Mutating a minibinder against pyridoxamine 5'-phosphate oxidase

The target was pyridoxamine 5'-phosphate oxidase: MKGLRWVNLTEPERNEFLGKGGTGVLTFGTGADESPTAFPVSYGYAAEGGTFYFRLSFPPGTSKEDVIDNPVTLVVYGETDEGWRSVVARGPLEPLSDLPEDSITVQQMWAVKIPTVDIFDRPRDEIPFQDFCLDPETVTGRKSVPD

The starting binder was: SQTELQRREIPLFRVLLKKLGKAAVQRVSEAFNRMPDEKISKFLDGYPEEKLEGMSPEELDALVEEVIELAKQ

Modelled complex:
């Protein structure tokens, strides 16, 4: 596109774009000979801690050790009135059950909004949902601006 | 902004957890998820953090029911 370039979002701009939650793609690493596993997901977001939240149900043949022991990548993107935005967050995915109930991370979860999307949020193969958080090691946001 | 509203919600959830427990927190969180942000903001205008910290469990029970009724409208 003529006259456009991509620049980094500031932290406030990332927070505004992410809101309390939305939809994105959560990608899990796999072995060297396999494509990464990616899921369309709903996420919740707590701006004060920069933390993402997920309610996940994994199908048969997906190991929790593969999810928990590997870093994940979350991609959120969308068009706004001011142009396209994207955020990429990377880090370990952790079960909320591993955290104290009085931790800041658990307290902030109550103020996020994970959208209900029928095809994302149904339990698979009678596996119940579990709650997870991503406290990312890296976060990169980008926006298009006119030259 | 949603970020500023989120910041205002957290003291309510903290007080509810401390004085009423997890079930009350979940009920209010679910109710807020059904409400537009403007309605949540207007509700929170009447409940600054210092007021919430001074409320009895009985007053907080009434607050929980008030939120649930607002979410039905």
């Amino acid at each position: 596109m003529k006259g456009l370039r991509w620049v980094n979002l500031t932290e406030p701009e990332r927070n505004e774009f992410l809101g309390k939650g939305g939809t994105g793609v959560l990608t899990f690493g796999t072995g060297a000979d396999e494509s990464p596993t990616a899921f369309p997901v709903s996420y919740g977001y707590a701006a004060e801690g920069g933390t993402f939240y997920f309610r996940l149900s994994f199908p048969p043949g997906t190991s929790k050790e593969d999810v928990i022991d590997n870093p994940v990548t979350l991609v959120v993107y969308g068009e706004t009135d001011e142009g396209w935005r994207s955020v990429v967050a990377r880090g370990p995915l952790e079960p909320l059950s591993d955290l104290p109930e009085d931790s800041i991370t658990v307290q902030q979860m109550w103020a996020v909004k994970i959208p209900t999307v029928d095809i994302f949020d149904r339990p698979r193969d009678e596996i119940p949902f579990q709650d997870f958080c991503l406290d990312p090691e890296t976060v990169t946001g980008r926006k298009s601006v006119p030259d | 902004s949603q970020t500023e509203l989120q910041r205002r919600e957290i003291p309510l959830f903290r007080v509810l957890l401390k004085k009423l427990g997890k079930a009350a927190v979940q009920r209010v969180s679910e109710a807020f998820n059904r409400m537009p942000d403007e309605k949540i903001s207007k509700f929170l205008d009447g409940y600054p953090e210092e007021k919430l910290e001074g409320m009895s469990p009985e007053e907080l029970d009434a607050l929980v029911e008030e939120v649930i009724e607002l979410a039905k409208q």

All structures and binding changes described here were predicted by computation, not measured.

The first design put glutamate in place of the binder's Asn33, which rested against target Lys113. The result was a predicted loss, and the starting binder was kept. The variant had no reliable bound position, so contacts could not explain why an acid beside a lysine did not help.

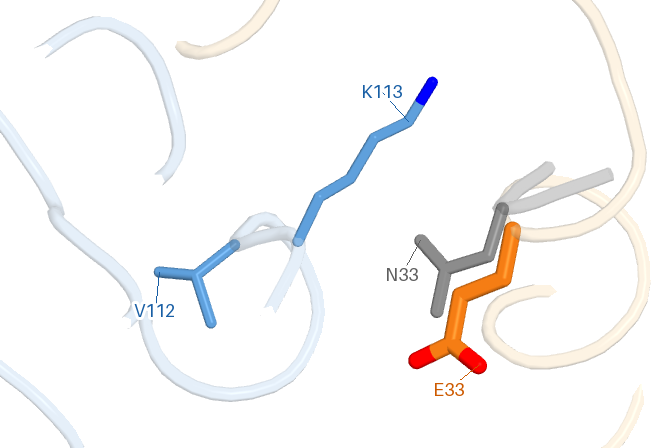
Glutamate in place of Asn33 near target Val112 and Lys113, with the old side chain gray, the new one orange and target residues blue. The close-ups each come from a single predicted structure, whose polar contacts are dashed; the discussion ignores those that don't recur across predictions.

Next came glutamine in place of the same Asn33. A predicted gain made this the best design so far. Gln33 still touched target Lys113 and added a hydrogen bond to the backbone of Val112, probably because one more methylene group let the neutral amide reach it.

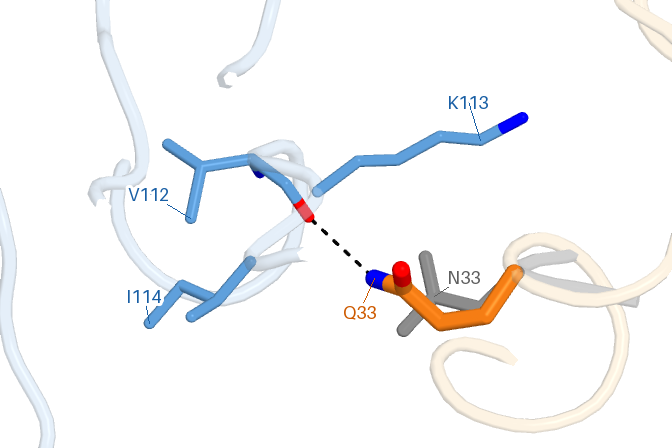
Glutamine in place of Asn33, beside target Val112, Lys113 and Ile114.

Alanine was tried in place of Asp37, which formed salt bridges with target Lys20 and Lys113. The predicted loss was large, and Asp37 stayed. No convincing complex emerged, suggesting that a negative charge between the two lysines helped anchor the binder.

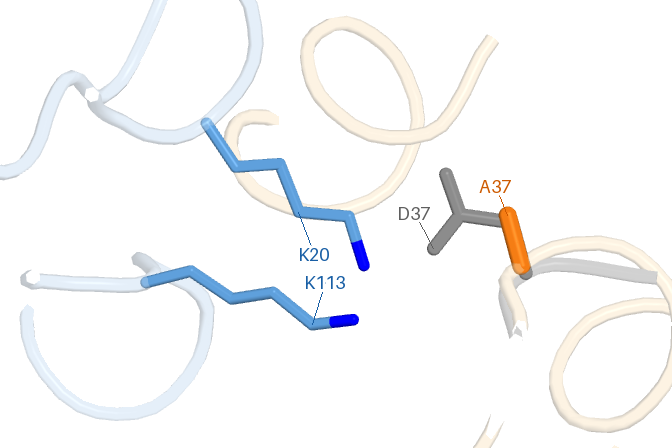
Alanine in place of Asp37, overlaid on the earlier pose, with target Lys20 and Lys113.

Tryptophan went in place of Gln6, which hydrogen-bonded to the target backbone at Tyr45, Ala47 and Ala111 and touched Ala46. It was dropped after a large predicted loss. The binder's placement became uncertain, plausibly because the bulky ring could neither fit this spot nor reproduce the amide's bonds.

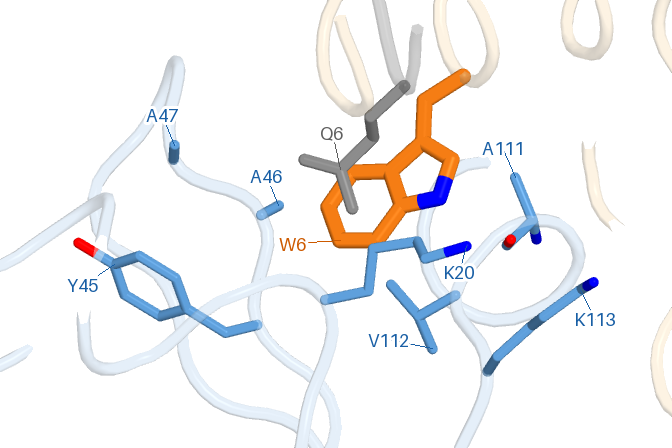
Tryptophan in place of Gln6, among target Tyr45, Ala46, Ala47 and Ala111.

Another design combined alanine in place of Gln6 with glutamine in place of Glu9, which paired with target Lys20 and touched Ala111. This too gave a large predicted loss, and neither mutation was kept. There was no dependable pose. Removing the backbone bonds and a salt bridge together probably cost too much, though their shares could not be separated.

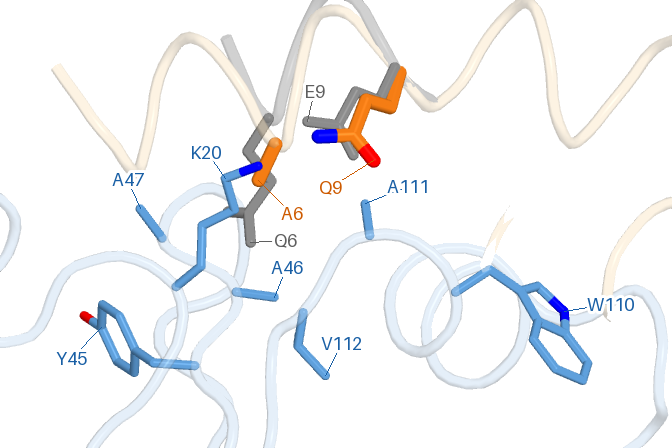
Alanine in place of Gln6 and glutamine in place of Glu9, overlaid on the earlier pose near target Lys20, Tyr45, Ala47 and Ala111.

Serine in place of Arg7, a salt-bridge partner of target Glu48, came with alanine in place of Val25, which lay against target Trp110. The pair brought a predicted gain and was carried forward. Ser7 made no lasting contact, while Ala25 still met the tryptophan. Binder Leu17 now reached target Gln107 and Trp110, and binder Gln33 lost its backbone bond. A smaller residue at position 25 may have let the helices settle differently, but neither mutation was tested alone.

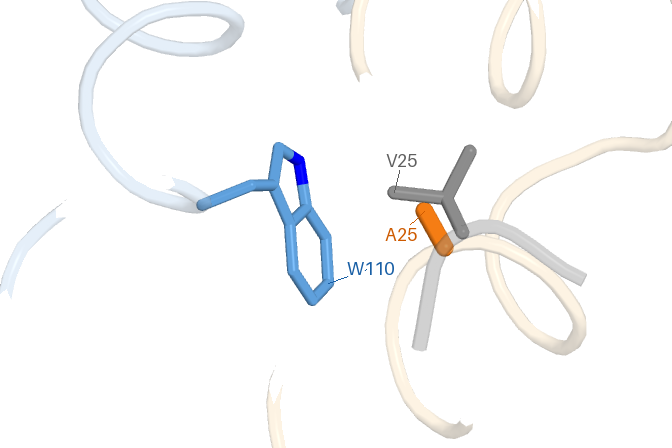
Alanine in place of Val25, next to target Trp110.

The following design had arginine in place of Ser7, valine in place of Pro11 and methionine in place of Ala25. Of the old residues, only Ala25 steadily touched the target, at Trp110. With a predicted gain, this became the best design so far. Arg7 recovered the salt bridge to target Glu48, Met25 lay against target Trp110, and Val11 made no steady contact. The charge pair, a longer nonpolar side chain on the ring, or removing a proline from the first helix could each have helped.

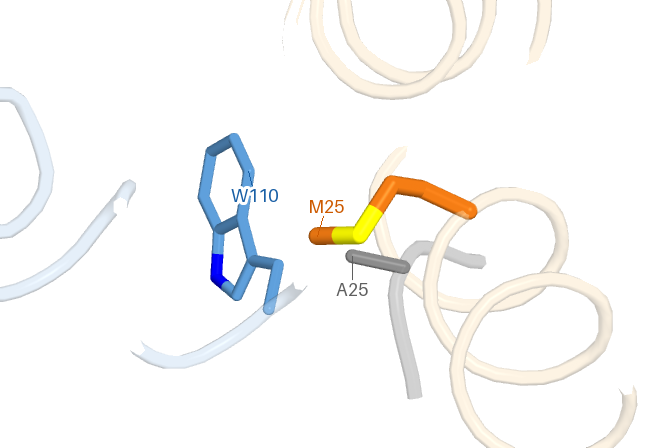
Methionine in place of Ala25, next to target Trp110.

Methionine in place of Gln6, alanine in place of Met25 and tryptophan in place of Phe32 were tried together. On the target, Gln6 held its three backbone bonds, Met25 touched Trp110 and Phe32 grazed Lys113. A predicted loss left all three positions as they were. Met6 fitted among target Lys20, Ala46, Gln108, Ala111 and Val112 without hydrogen bonds, while the other two positions kept similar contacts. Nonpolar packing seemed a poor substitute for those bonds, although this design did not isolate the cause.

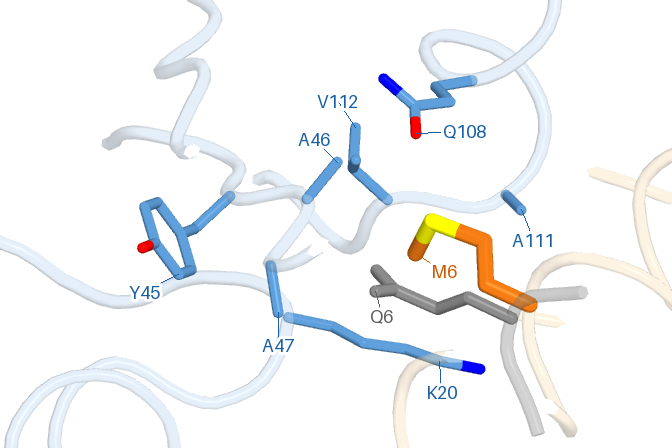
Methionine in place of Gln6, among target Lys20, Ala46, Gln108, Ala111 and Val112.

Aspartate in place of Glu9, the partner of target Lys20, was paired with asparagine in place of Ile10, which contacted target Gln108 and Ala111. Both were discarded after a large predicted loss. Asp9 kept the salt bridge but no longer leaned on target Ala111, which Asn10 only brushed. Binder Gln2 and Thr3 also lost contacts, so the first helix had probably loosened.

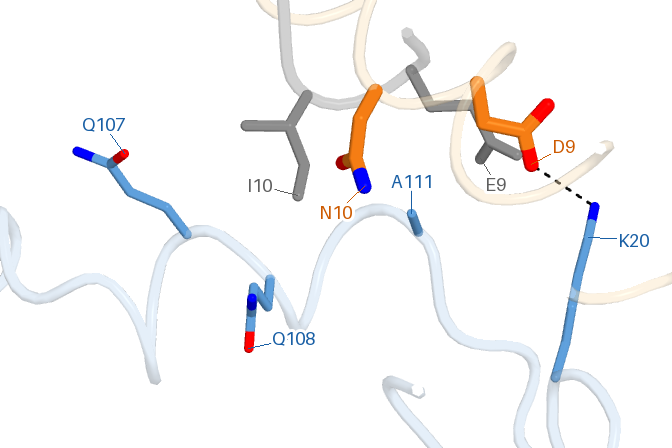
Aspartate in place of Glu9 and asparagine in place of Ile10, with target Lys20, Gln107, Gln108 and Ala111.

Alanine in place of Gln6, with its three bonds to the target backbone, was then tested alone. The outcome was a predicted loss, so glutamine remained. Ala6 scarcely reached target Ala111 and made none of those bonds, supporting the idea that the amide mattered.

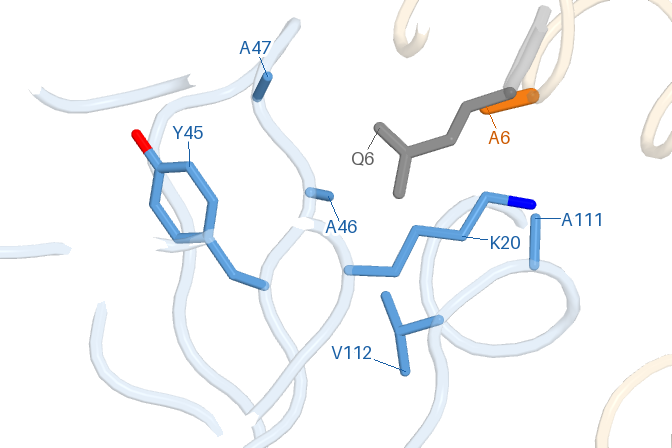
Alanine in place of Gln6, near target Tyr45, Ala47 and Ala111.

Arginine went in place of Gln33, which by then only skimmed target Val112 and Lys113. It produced a predicted loss and was set aside. Arg33 hydrogen-bonded to the target backbone at Met109 and Val112, but binder Leu17 left target Trp110. That lost packing, or a positive charge near target Lys113, may have outweighed the new bonds.

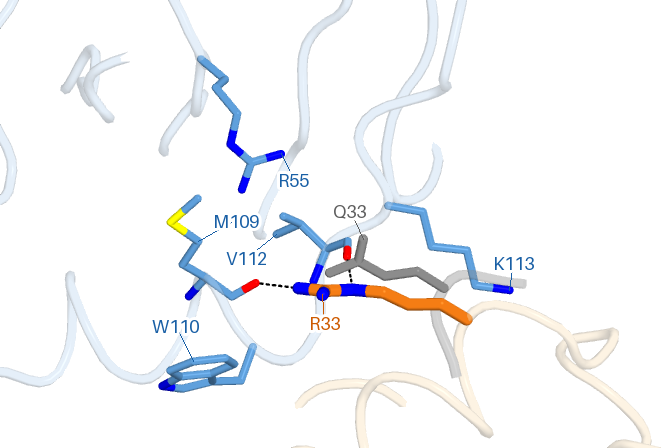
Arginine in place of Gln33, near target Arg55, Met109, Val112 and Lys113.

Isoleucine was put in place of Thr3, which rested on target Glu48. This yielded a predicted gain and became the best design so far. Ile3 touched both Ala47 and Glu48 of the target, so a larger nonpolar side chain probably covered that loop more fully.

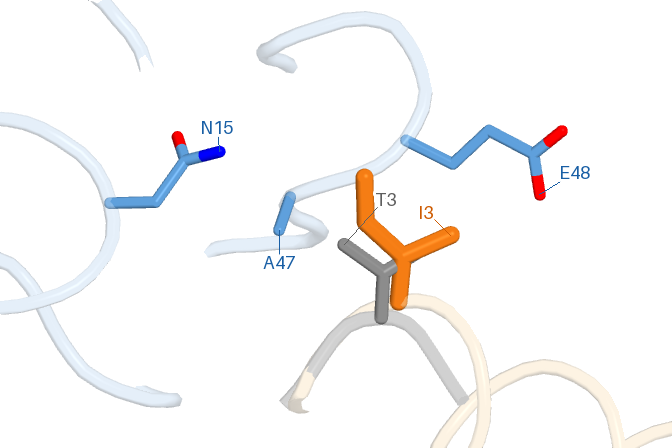
Isoleucine in place of Thr3, with target Asn15, Ala47 and Glu48.

The next design carried asparagine in place of Ile10, aspartate in place of Met35 and glutamine in place of Ile40. On the target, Ile10 sat against Gln107, Gln108 and Ala111, the backbone of Met35 bonded to Lys113, and Ile40 grazed Lys20 and Lys113. A large predicted loss followed, and none was retained. Asn10 bonded to the backbone of target Gln107, Asp35 kept the existing bond, and Gln40 bonded to target Lys20, while binder Arg14 lost its bond to target Gln107. Both designs containing Asn10 fared badly, hinting at a need for nonpolar packing there, though both carried other mutations.

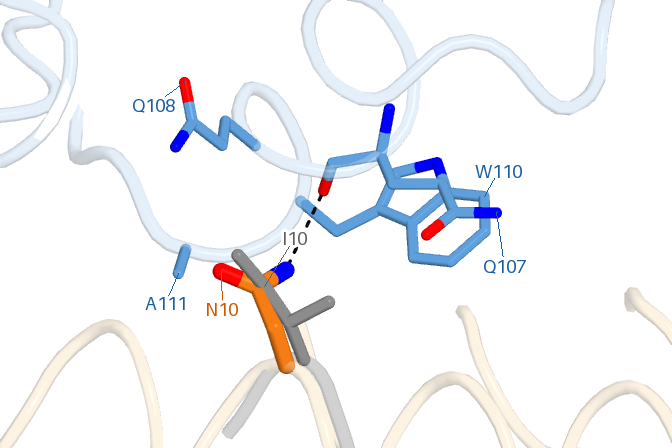
Asparagine in place of Ile10, with target Gln107, Gln108, Trp110 and Ala111.

Asparagine in place of Ser29, which bonded to the backbone of target Trp110, came with tryptophan in place of Ile40, lightly touching target Lys20 and Lys113. Together they gave a predicted gain, and both were kept. Asn29 preserved the bond, and Trp40 only brushed target Lys20. Binder Phe32 now met target Ala111 and Lys113 and bonded to the latter through its backbone. The benefit may have been indirect and could not be assigned to either mutation.

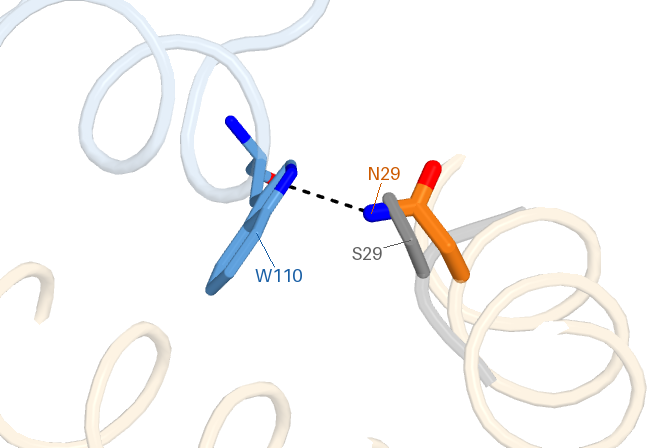
Asparagine in place of Ser29, beside target Trp110.

Tyrosine was tried in place of Phe13, another neighbor of target Trp110. The added hydroxyl brought a predicted loss, and phenylalanine stayed. Tyr13 still touched the tryptophan, while binder Phe32 lost its backbone bond to target Lys113. The local contacts offered no clear explanation.

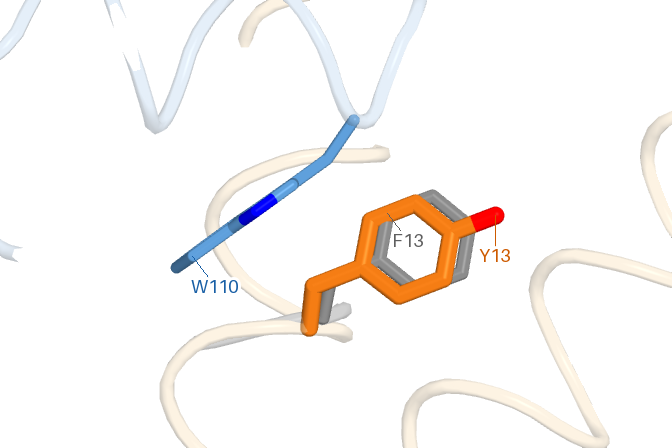
Tyrosine in place of Phe13, beside target Trp110.

Lysine in place of Glu9, still paired with target Lys20, was combined with valine in place of Ile10, which contacted target Gln107, Gln108 and Ala111. The predicted loss was large, and both were rejected. The binder could not be placed reliably. Repulsion between the lysines was a likely cause, though the smaller valine may have contributed.

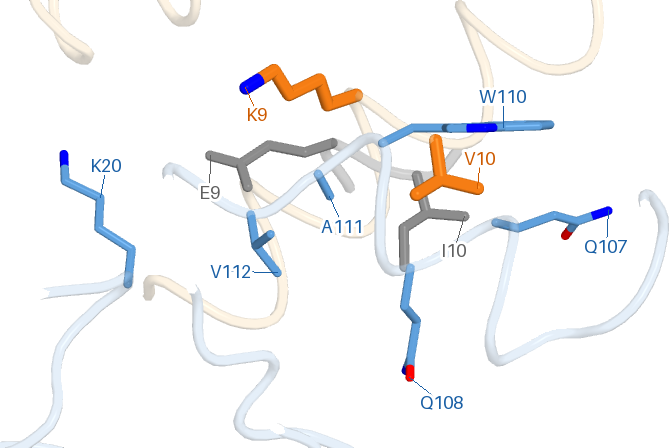
Lysine in place of Glu9 and valine in place of Ile10, near target Lys20, Gln107, Gln108 and Ala111.

The best design overall, a large predicted gain over the start, differed from it by carrying Ile3, Val11, Met25, Asn29, Gln33 and Trp40: SQIELQRREIVLFRVLLKKLGKAAMQRVNEAFQRMPDEKWSKFLDGYPEEKLEGMSPEELDALVEEVIELAKQ

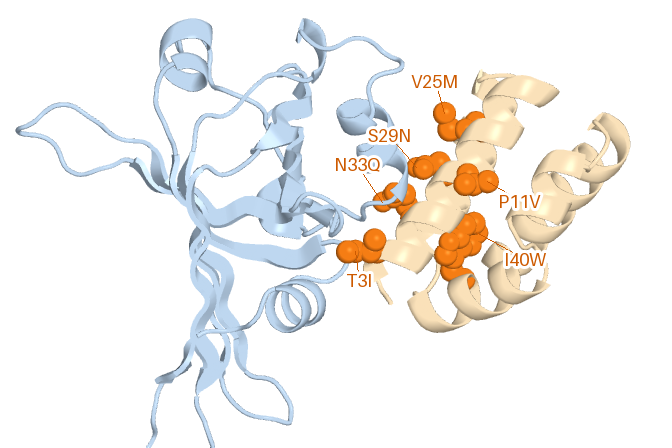
The final complex, with the target pale blue, the binder pale orange and side chains that differ from the start as orange spheres.

Against this target, the predictions favored glutamine at binder position 6, bonding to the target backbone at Tyr45, Ala47 and Ala111. They favored binder Glu9 and Asp37 facing target Lys20, with the aspartate also reaching Lys113. Nonpolar side chains suited the surrounding surface: Ile3 on target Ala47 and Glu48, Ile10 on target Gln107, Gln108 and Ala111, and Phe13, Leu17 and Met25 around target Trp110. Neutral amides at binder positions 29 and 33 met the target backbone at Trp110 and Val112.

The predictions disfavored replacing the binder's Gln6 or Asp37, placing either charge at position 33, and adding a hydroxyl to Phe13. They also disfavored designs that altered Glu9 or made Ile10 smaller or polar, although those mutations were only tried in combinations.